The surface that this nanobody covered, on a bacterial transcriptional regulator of the PadR family, consisted mainly of a short, charged loop and the helices on either side of it. Every effect described here rests on how a predictive model rated the interface, and the structures too were computed, not measured.

The target sequence: MKGTNLGEFEEIALLTILVLKDDAYGVSIKREINEQGKRNISRGALHTALSRLEEKGLLTSKQGQGNEDRGGRPKRYYEVSNKGLAALQEAKEVRDQLWSQVPAFRLQ

The starting nanobody: QVQLVESGGGLVQAEGSLRLSCLVSGDISDLDIMGWYRQAPGKQREFVARISDTGRAHYADSVRGRFTISKDNSKKTLYLQMGSLQPEDTAVYYCRLLSDGVYWGQGTQVTVSS

On the target, V19 and L20 led into the loop K21, D22 and D23, followed by a helix bearing S28, R31, E32, E35 and Q36. The nanobody's CDR2 lay along the loop, CDR3 met that helix, and CDR1 reached toward target R70. Numbering is sequential along each chain, not by an antibody scheme. Each variant was made from the baseline, the best design up to that point, and compared with it.

## Variant 1: D53S

The CDR2 replacement D53S was predicted to be beneficial. The aspartate had formed a salt bridge with target K75, but it also sat close to the like charge of target D23. Serine hydrogen-bonded to D23 instead, through both side chain and backbone. Trading repulsion for hydrogen bonds apparently outweighed the loss of that salt bridge and of another between binder R56 and target D22. This became the baseline.

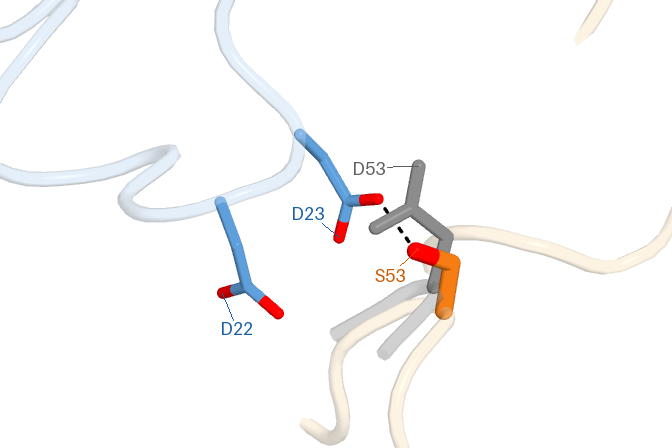
D53S near target D22 and D23, with the earlier binder laid onto the new pose; the old side chain is gray, the new one orange and the target's residues blue. These views use one predicted model apiece and draw its polar contacts as dashes; the discussion ignores those that don't recur across predictions.

## Variant 2: I33Y, R50S

With I33Y in CDR1 and R50S in CDR2, predicted affinity increased. The isoleucine had rested against target D23. Tyrosine extended that contact to V19 and L20 and hydrogen-bonded to the V19 backbone, as binder R50 had done before, while the new serine only grazed target K21. A ring with a hydroxyl can supply both packing and a polar bond, which may explain the gain, though neither replacement was tested alone. Both were carried forward.

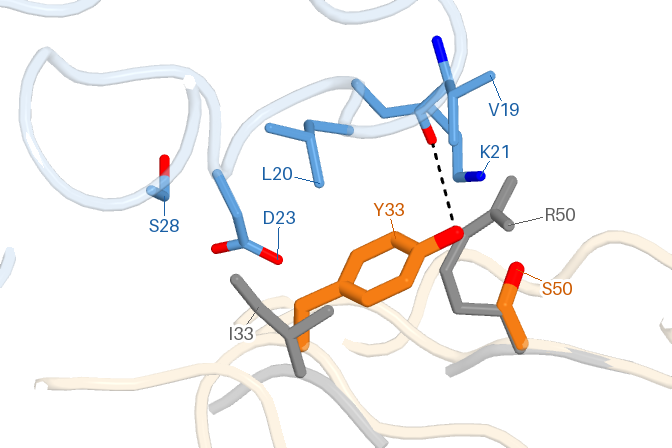
I33Y and R50S with target V19, L20, K21, D23 and S28.

## Variant 3: S50R, S52Y, H58L

Combining S50R, S52Y and H58L, all in CDR2, ranked far worse. In the baseline, S52 had hydrogen-bonded to target D22, while S50 and H58 just brushed target K21. The variant could not be placed reliably on the target, so its new contacts were unknown and no single replacement could be blamed.

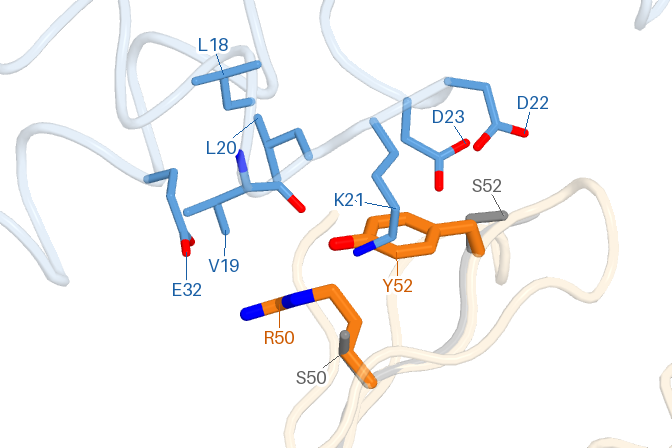
S52Y and S50R, laid onto the baseline pose, beside target L18 through D23 and E32.

## Variant 4: Y33I, G101R

The variant carrying Y33I in CDR1 and G101R in CDR3 was predicted to bind more weakly. Isoleucine kept the contact with target D23 but gave up the tyrosine's contacts with V19 and L20. The arginine scarcely reached target E35, much as the glycine had scarcely reached R31. The nanobody also shifted, gaining contacts with target K21 and D22 but losing hydrogen bonds to Y25 and Q36. This suggested that the tyrosine mattered, although the arginine may have contributed, and the baseline stood.

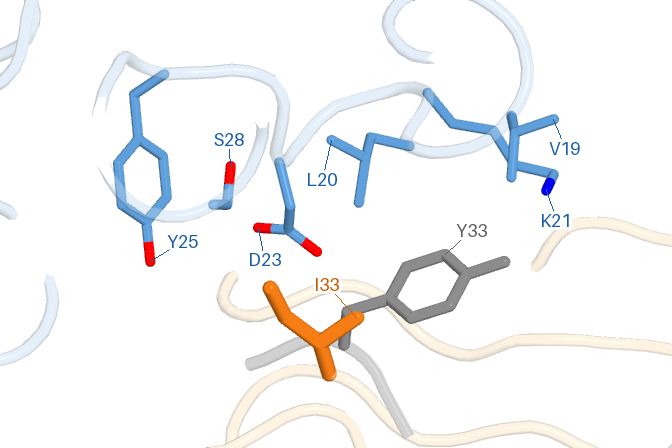
Y33I with target V19, L20, K21, D23, Y25 and S28.

## Variant 5: S52G, D100N, V102E

S52G in CDR2, with D100N and V102E in CDR3, was predicted to be strongly deleterious. No dependable complex emerged. Glycine removed the hydroxyl that had bonded to target D22, and glutamate put a negative charge where valine had lain against target R31 and the acidic E35. Either could have hurt. D100 had bonded to target R31 through its backbone, which asparagine could in principle still do.

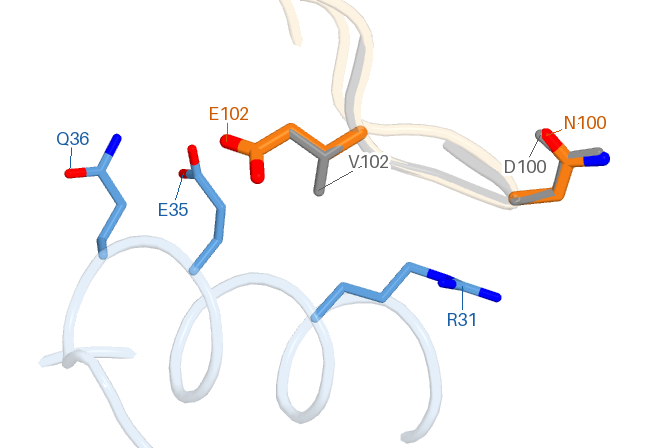
D100N and V102E, laid onto the baseline pose, near target R31, E35 and Q36.

## Variant 6: I28V, S52Y

Pairing I28V in CDR1 with S52Y in CDR2 ranked much worse. Binder I28 had no lasting contact with the target, whereas S52 had bonded to target D22. The ring may not have fitted among its neighbors in this version of CDR2, but the pose was too uncertain to tell.

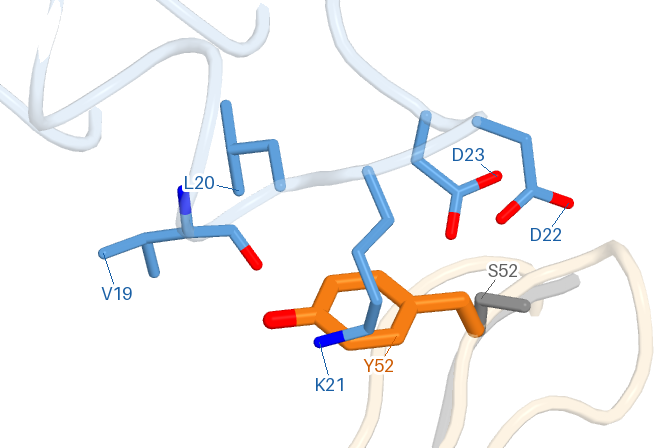
S52Y, laid onto the baseline pose, beside target V19 through D23.

## Variant 7: R56I, L98P

With R56I in CDR2 and L98P in CDR3, predicted affinity decreased sharply. The arginine had lain along target K21 and, in this baseline, again paired with D22. The leucine had nestled among target L20, S28, R31 and E32. The new arrangement was unresolved, but proline is shorter and constrains the backbone, so it plausibly disturbed that seat.

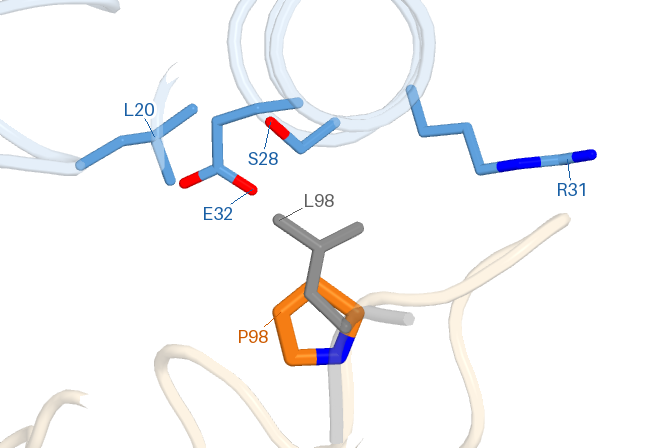
L98P, laid onto the baseline pose, among target L20, S28, R31 and E32.

## Variant 8: T54Y

The single CDR2 replacement T54Y was predicted to be highly deleterious. Threonine had both touched and hydrogen-bonded to target D22, and with tyrosine the model found no convincing way to dock. Here the loss belonged to one position. A likely reason is that a hydroxyl at the far end of a ring cannot substitute for one close to the backbone.

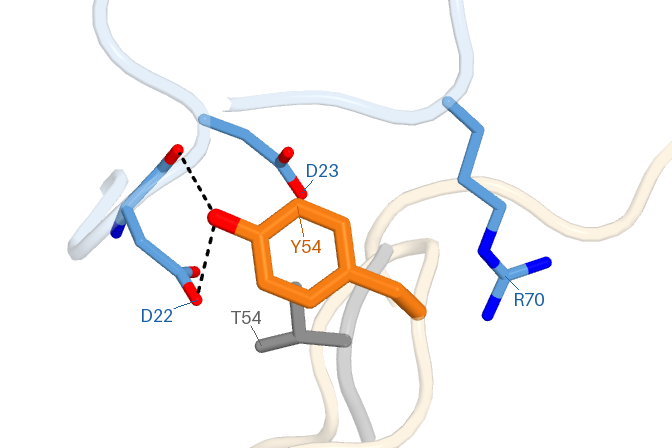
T54Y with target D22, D23 and R70.

## Variant 9: D32L, L98S, S99R

D32L in CDR1, together with L98S and S99R in CDR3, ranked far below the baseline. Binder D32, though near the like charge of target D23, had bonded to Y25 and paired with K75, which leucine cannot do. Serine removed most of the nonpolar bulk at 98, and arginine added positive charge where S99 had skimmed target R31. Without a trustworthy pose, all remained suspects.

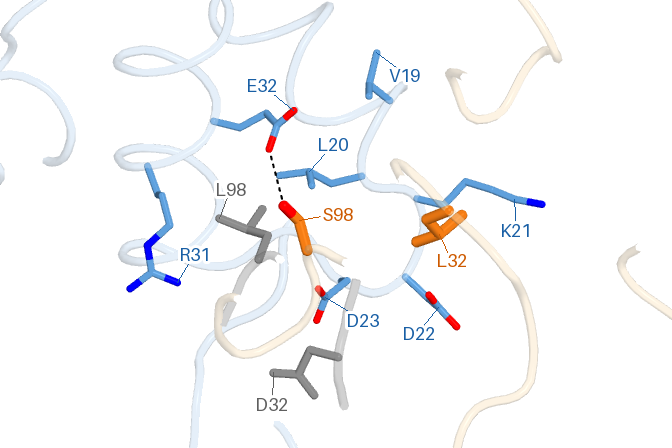
L98S and D32L with target V19 through D23, R31 and E32.

## Variant 10: D30N, S53G, D100G

The combination of D30N, S53G and D100G, one in each CDR, was predicted to bind far more weakly. Its placement was uncertain. D30 had only grazed target R70, but glycine at 53 removed the hydroxyl that bonded to target D23. Glycine at 100 may also have loosened the backbone that held target R31.

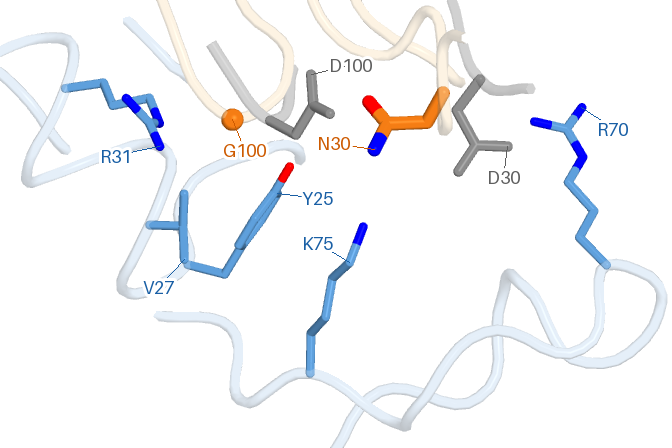
D100G and D30N, laid onto the baseline pose, near target Y25, V27, R31, R70 and K75.

## Variant 11: S53N, R96K

Predicted affinity fell steeply with S53N in CDR2 and R96K in CDR3. Serine had bonded to target D23, and arginine had bridged target E32 and E35 while resting on Q36. Lysine keeps the charge but lacks arginine's broad, forked tip, and asparagine is bulkier than serine. Either might have spoiled the geometry, though no reliable structure showed how.

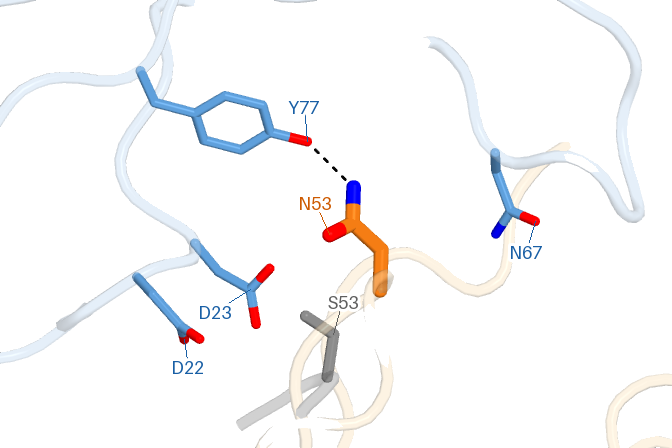
S53N with target D22, D23, N67 and Y77.

## Variant 12: Y33M, R56D, S99E

Y33M, R56D and S99E, spread across the three CDRs, were together predicted to be very deleterious. The model did not settle on a complex. Methionine could not supply the tyrosine's bond to the target V19 backbone, and aspartate at 56 brought a like charge toward target D22. Position 99 had made only glancing contacts, so its part was unclear.

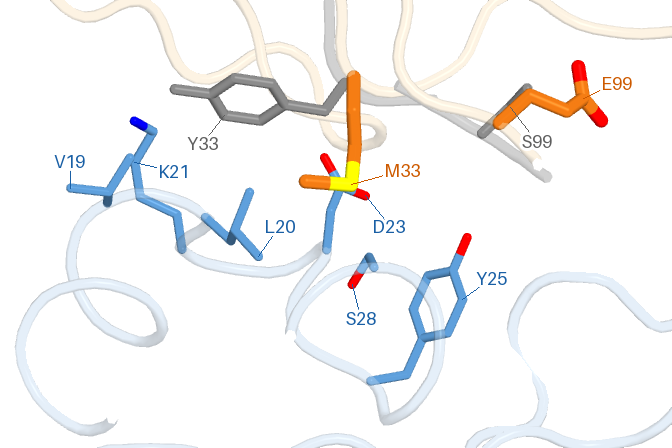
Y33M and S99E, laid onto the baseline pose, near target V19, L20, K21, D23, Y25 and S28.

## Variant 13: R56K, L98F

R56K in CDR2 with L98F in CDR3 ranked much worse. Lysine preserved the charge that had paired with target D22, and phenylalanine preserved the nonpolar character, yet the docking became unreliable. The ring may have been too large for the leucine's place against the target helix.

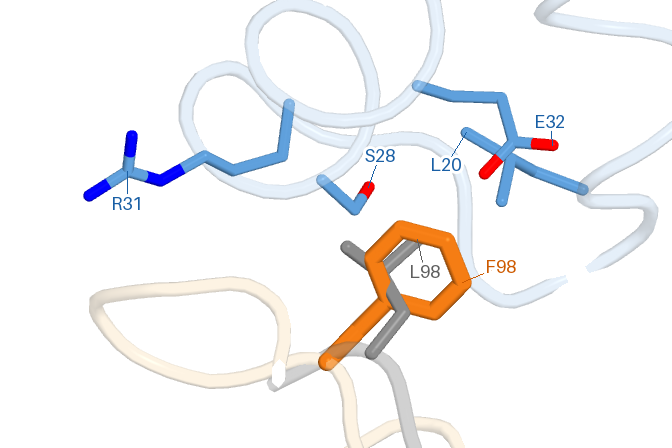
L98F with target L20, S28, R31 and E32.

## Variant 14: T54K, R56E, D100K

Three changes of charge, T54K and R56E in CDR2 and D100K in CDR3, greatly decreased predicted affinity. They removed both the threonine and the arginine that had held target D22, and put a positive charge near target R31. Any of these could account for the lack of a credible pose.

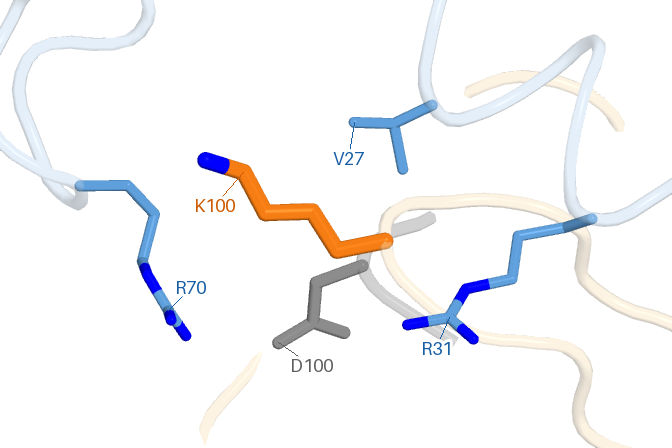
D100K with target V27, R31 and R70.

## Variant 15: L31M, S52A, G101S

A variant with L31M, S52A and G101S, again one per CDR, was predicted to bind much more weakly. Binder L31 and G101 had made little or no target contact, so the clearest loss was the S52 hydroxyl that bonded to target D22. With the complex unresolved, effects on loop shape were also possible.

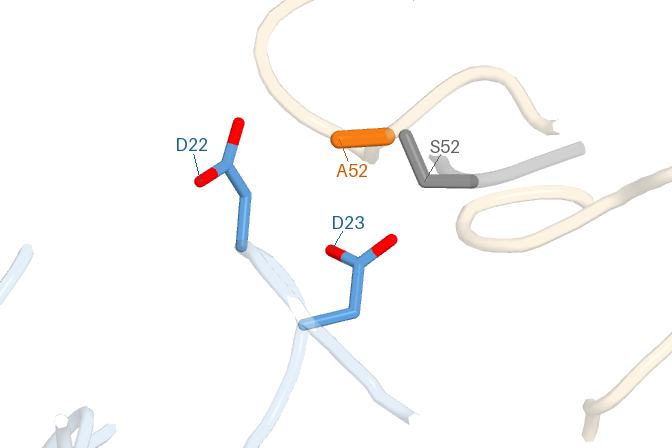
S52A with target D22 and D23.

## Variant 16: D32P, L98W

D32P in CDR1 and L98W in CDR3 ranked far worse as a pair, leaving no clear binding mode. Proline could not keep the aspartate's bonds to target Y25 and K75. Tryptophan, larger still than phenylalanine, may have crowded the space among target L20, S28, R31 and E32.

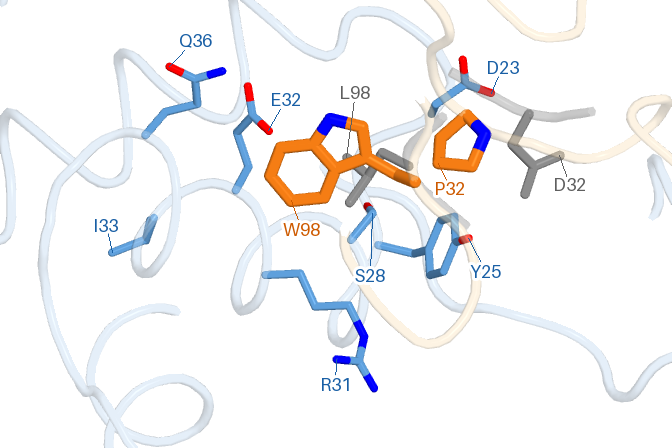
L98W and D32P, laid onto the baseline pose, near target D23, Y25, S28, R31, E32, I33 and Q36.

## Variant 17: D32S, Y33F, V102A

D32S and Y33F in CDR1, with V102A in CDR3, were predicted to be strongly deleterious. Each trimmed something: the charge facing target K75, the hydroxyl reaching the V19 backbone, and part of the side chain against R31 and E35. Small losses may have added up, but the model offered no firm pose to check.

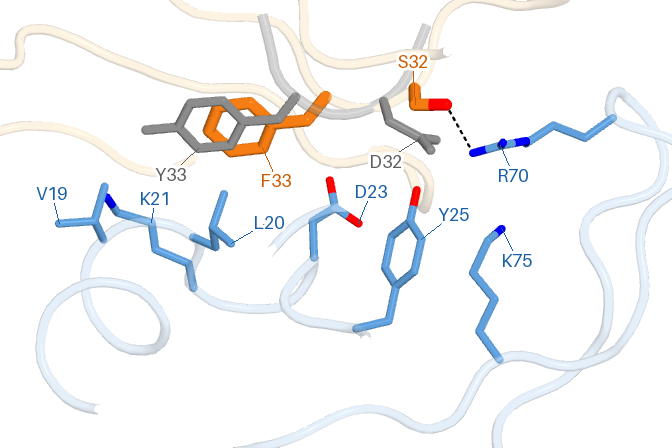
Y33F and D32S with target V19, L20, K21, D23, Y25, R70 and K75.

## Variant 18: S50R, S52Y, R56S

With S50R, S52Y and R56S in CDR2, the nanobody was predicted to bind more tightly. Where serine had bonded to target D22, Y52 now lay across L20, K21 and D22 and hydrogen-bonded to the V19 backbone. S56 gave up the salt bridge to target D22 but bonded to K21, and R50 made only faint contact with V19 and Q36. Binder Y33 left V19 and bonded to target E32, and the S99 backbone bonded to target R31. Binder D32 lost both its bond to target Y25 and its closeness to D23.

S52Y had fared badly in variants 3 and 6, both of which kept R56. Shortening that arginine may have made room for the ring, although those variants had other replacements too. This became the baseline.

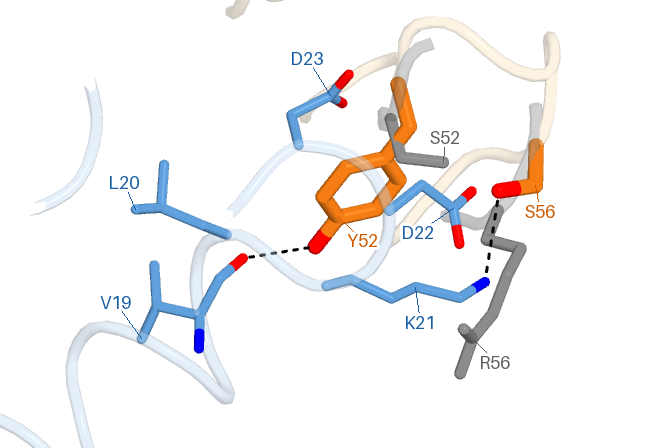
S52Y and R56S beside target V19 through D23.

## Variant 19: D100Q

The CDR3 replacement D100Q was predicted to be neutral. Glutamine kept the same hydrogen bond to target R31, probably because it came from the binder's backbone and did not need the charge. The baseline was retained.

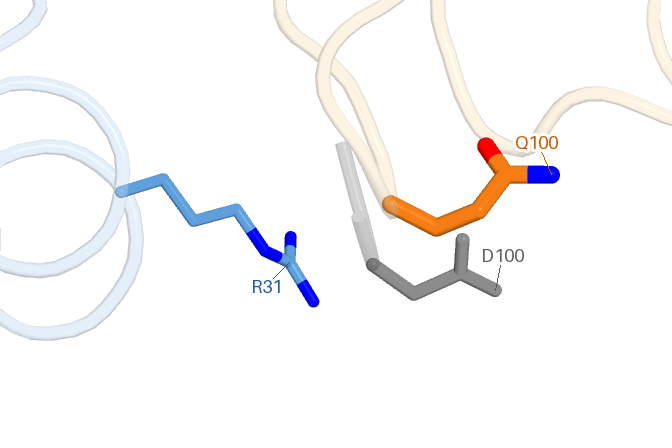
D100Q with target R31.

## The design and its target

The best design was variant 18, which ranked far better than the start, with moderate confidence in its modelled interface. It carried I33Y, S52Y, D53S and R56S, with position 50 back at arginine.

Its sequence: QVQLVESGGGLVQAEGSLRLSCLVSGDISDLDYMGWYRQAPGKQREFVARIYSTGSAHYADSVRGRFTISKDNSKKTLYLQMGSLQPEDTAVYYCRLLSDGVYWGQGTQVTVSS

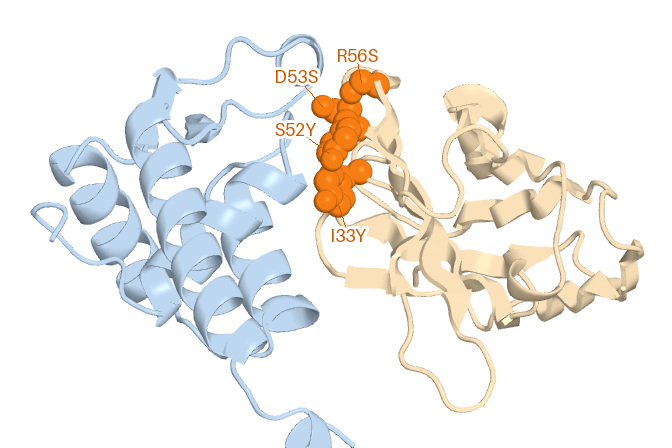
The final complex, with the target pale blue, the binder pale orange and side chains that differ from the start as orange spheres.

Along the target's loop, the predictions favored small, uncharged hydroxyl side chains: S53 against target D23, T54 against D22, and S56 against K21. They also favored tyrosines at binder positions 33 and 52, covering the area around target L20 and bonding to E32 and the V19 backbone, though Y52 ranked well only alongside S56 and R50.

On the target's helix, the favored design kept R96 against the acidic E32 and E35, a medium-sized nonpolar L98 against S28 and R31, and V102 against E35. Framework residues Y37 and W104 bonded to target Q36 and E35. Binder positions 99 and 100 held target R31 through their backbones, and 100 tolerated glutamine.

The predictions argued most directly against aspartate at 53, beside target D23, and a bulky ring at 54. Replacing L98, removing the hydroxyl at 33 or 52, and changing D32 or R96 also accompanied losses, but always alongside other replacements, so those cautions are less certain.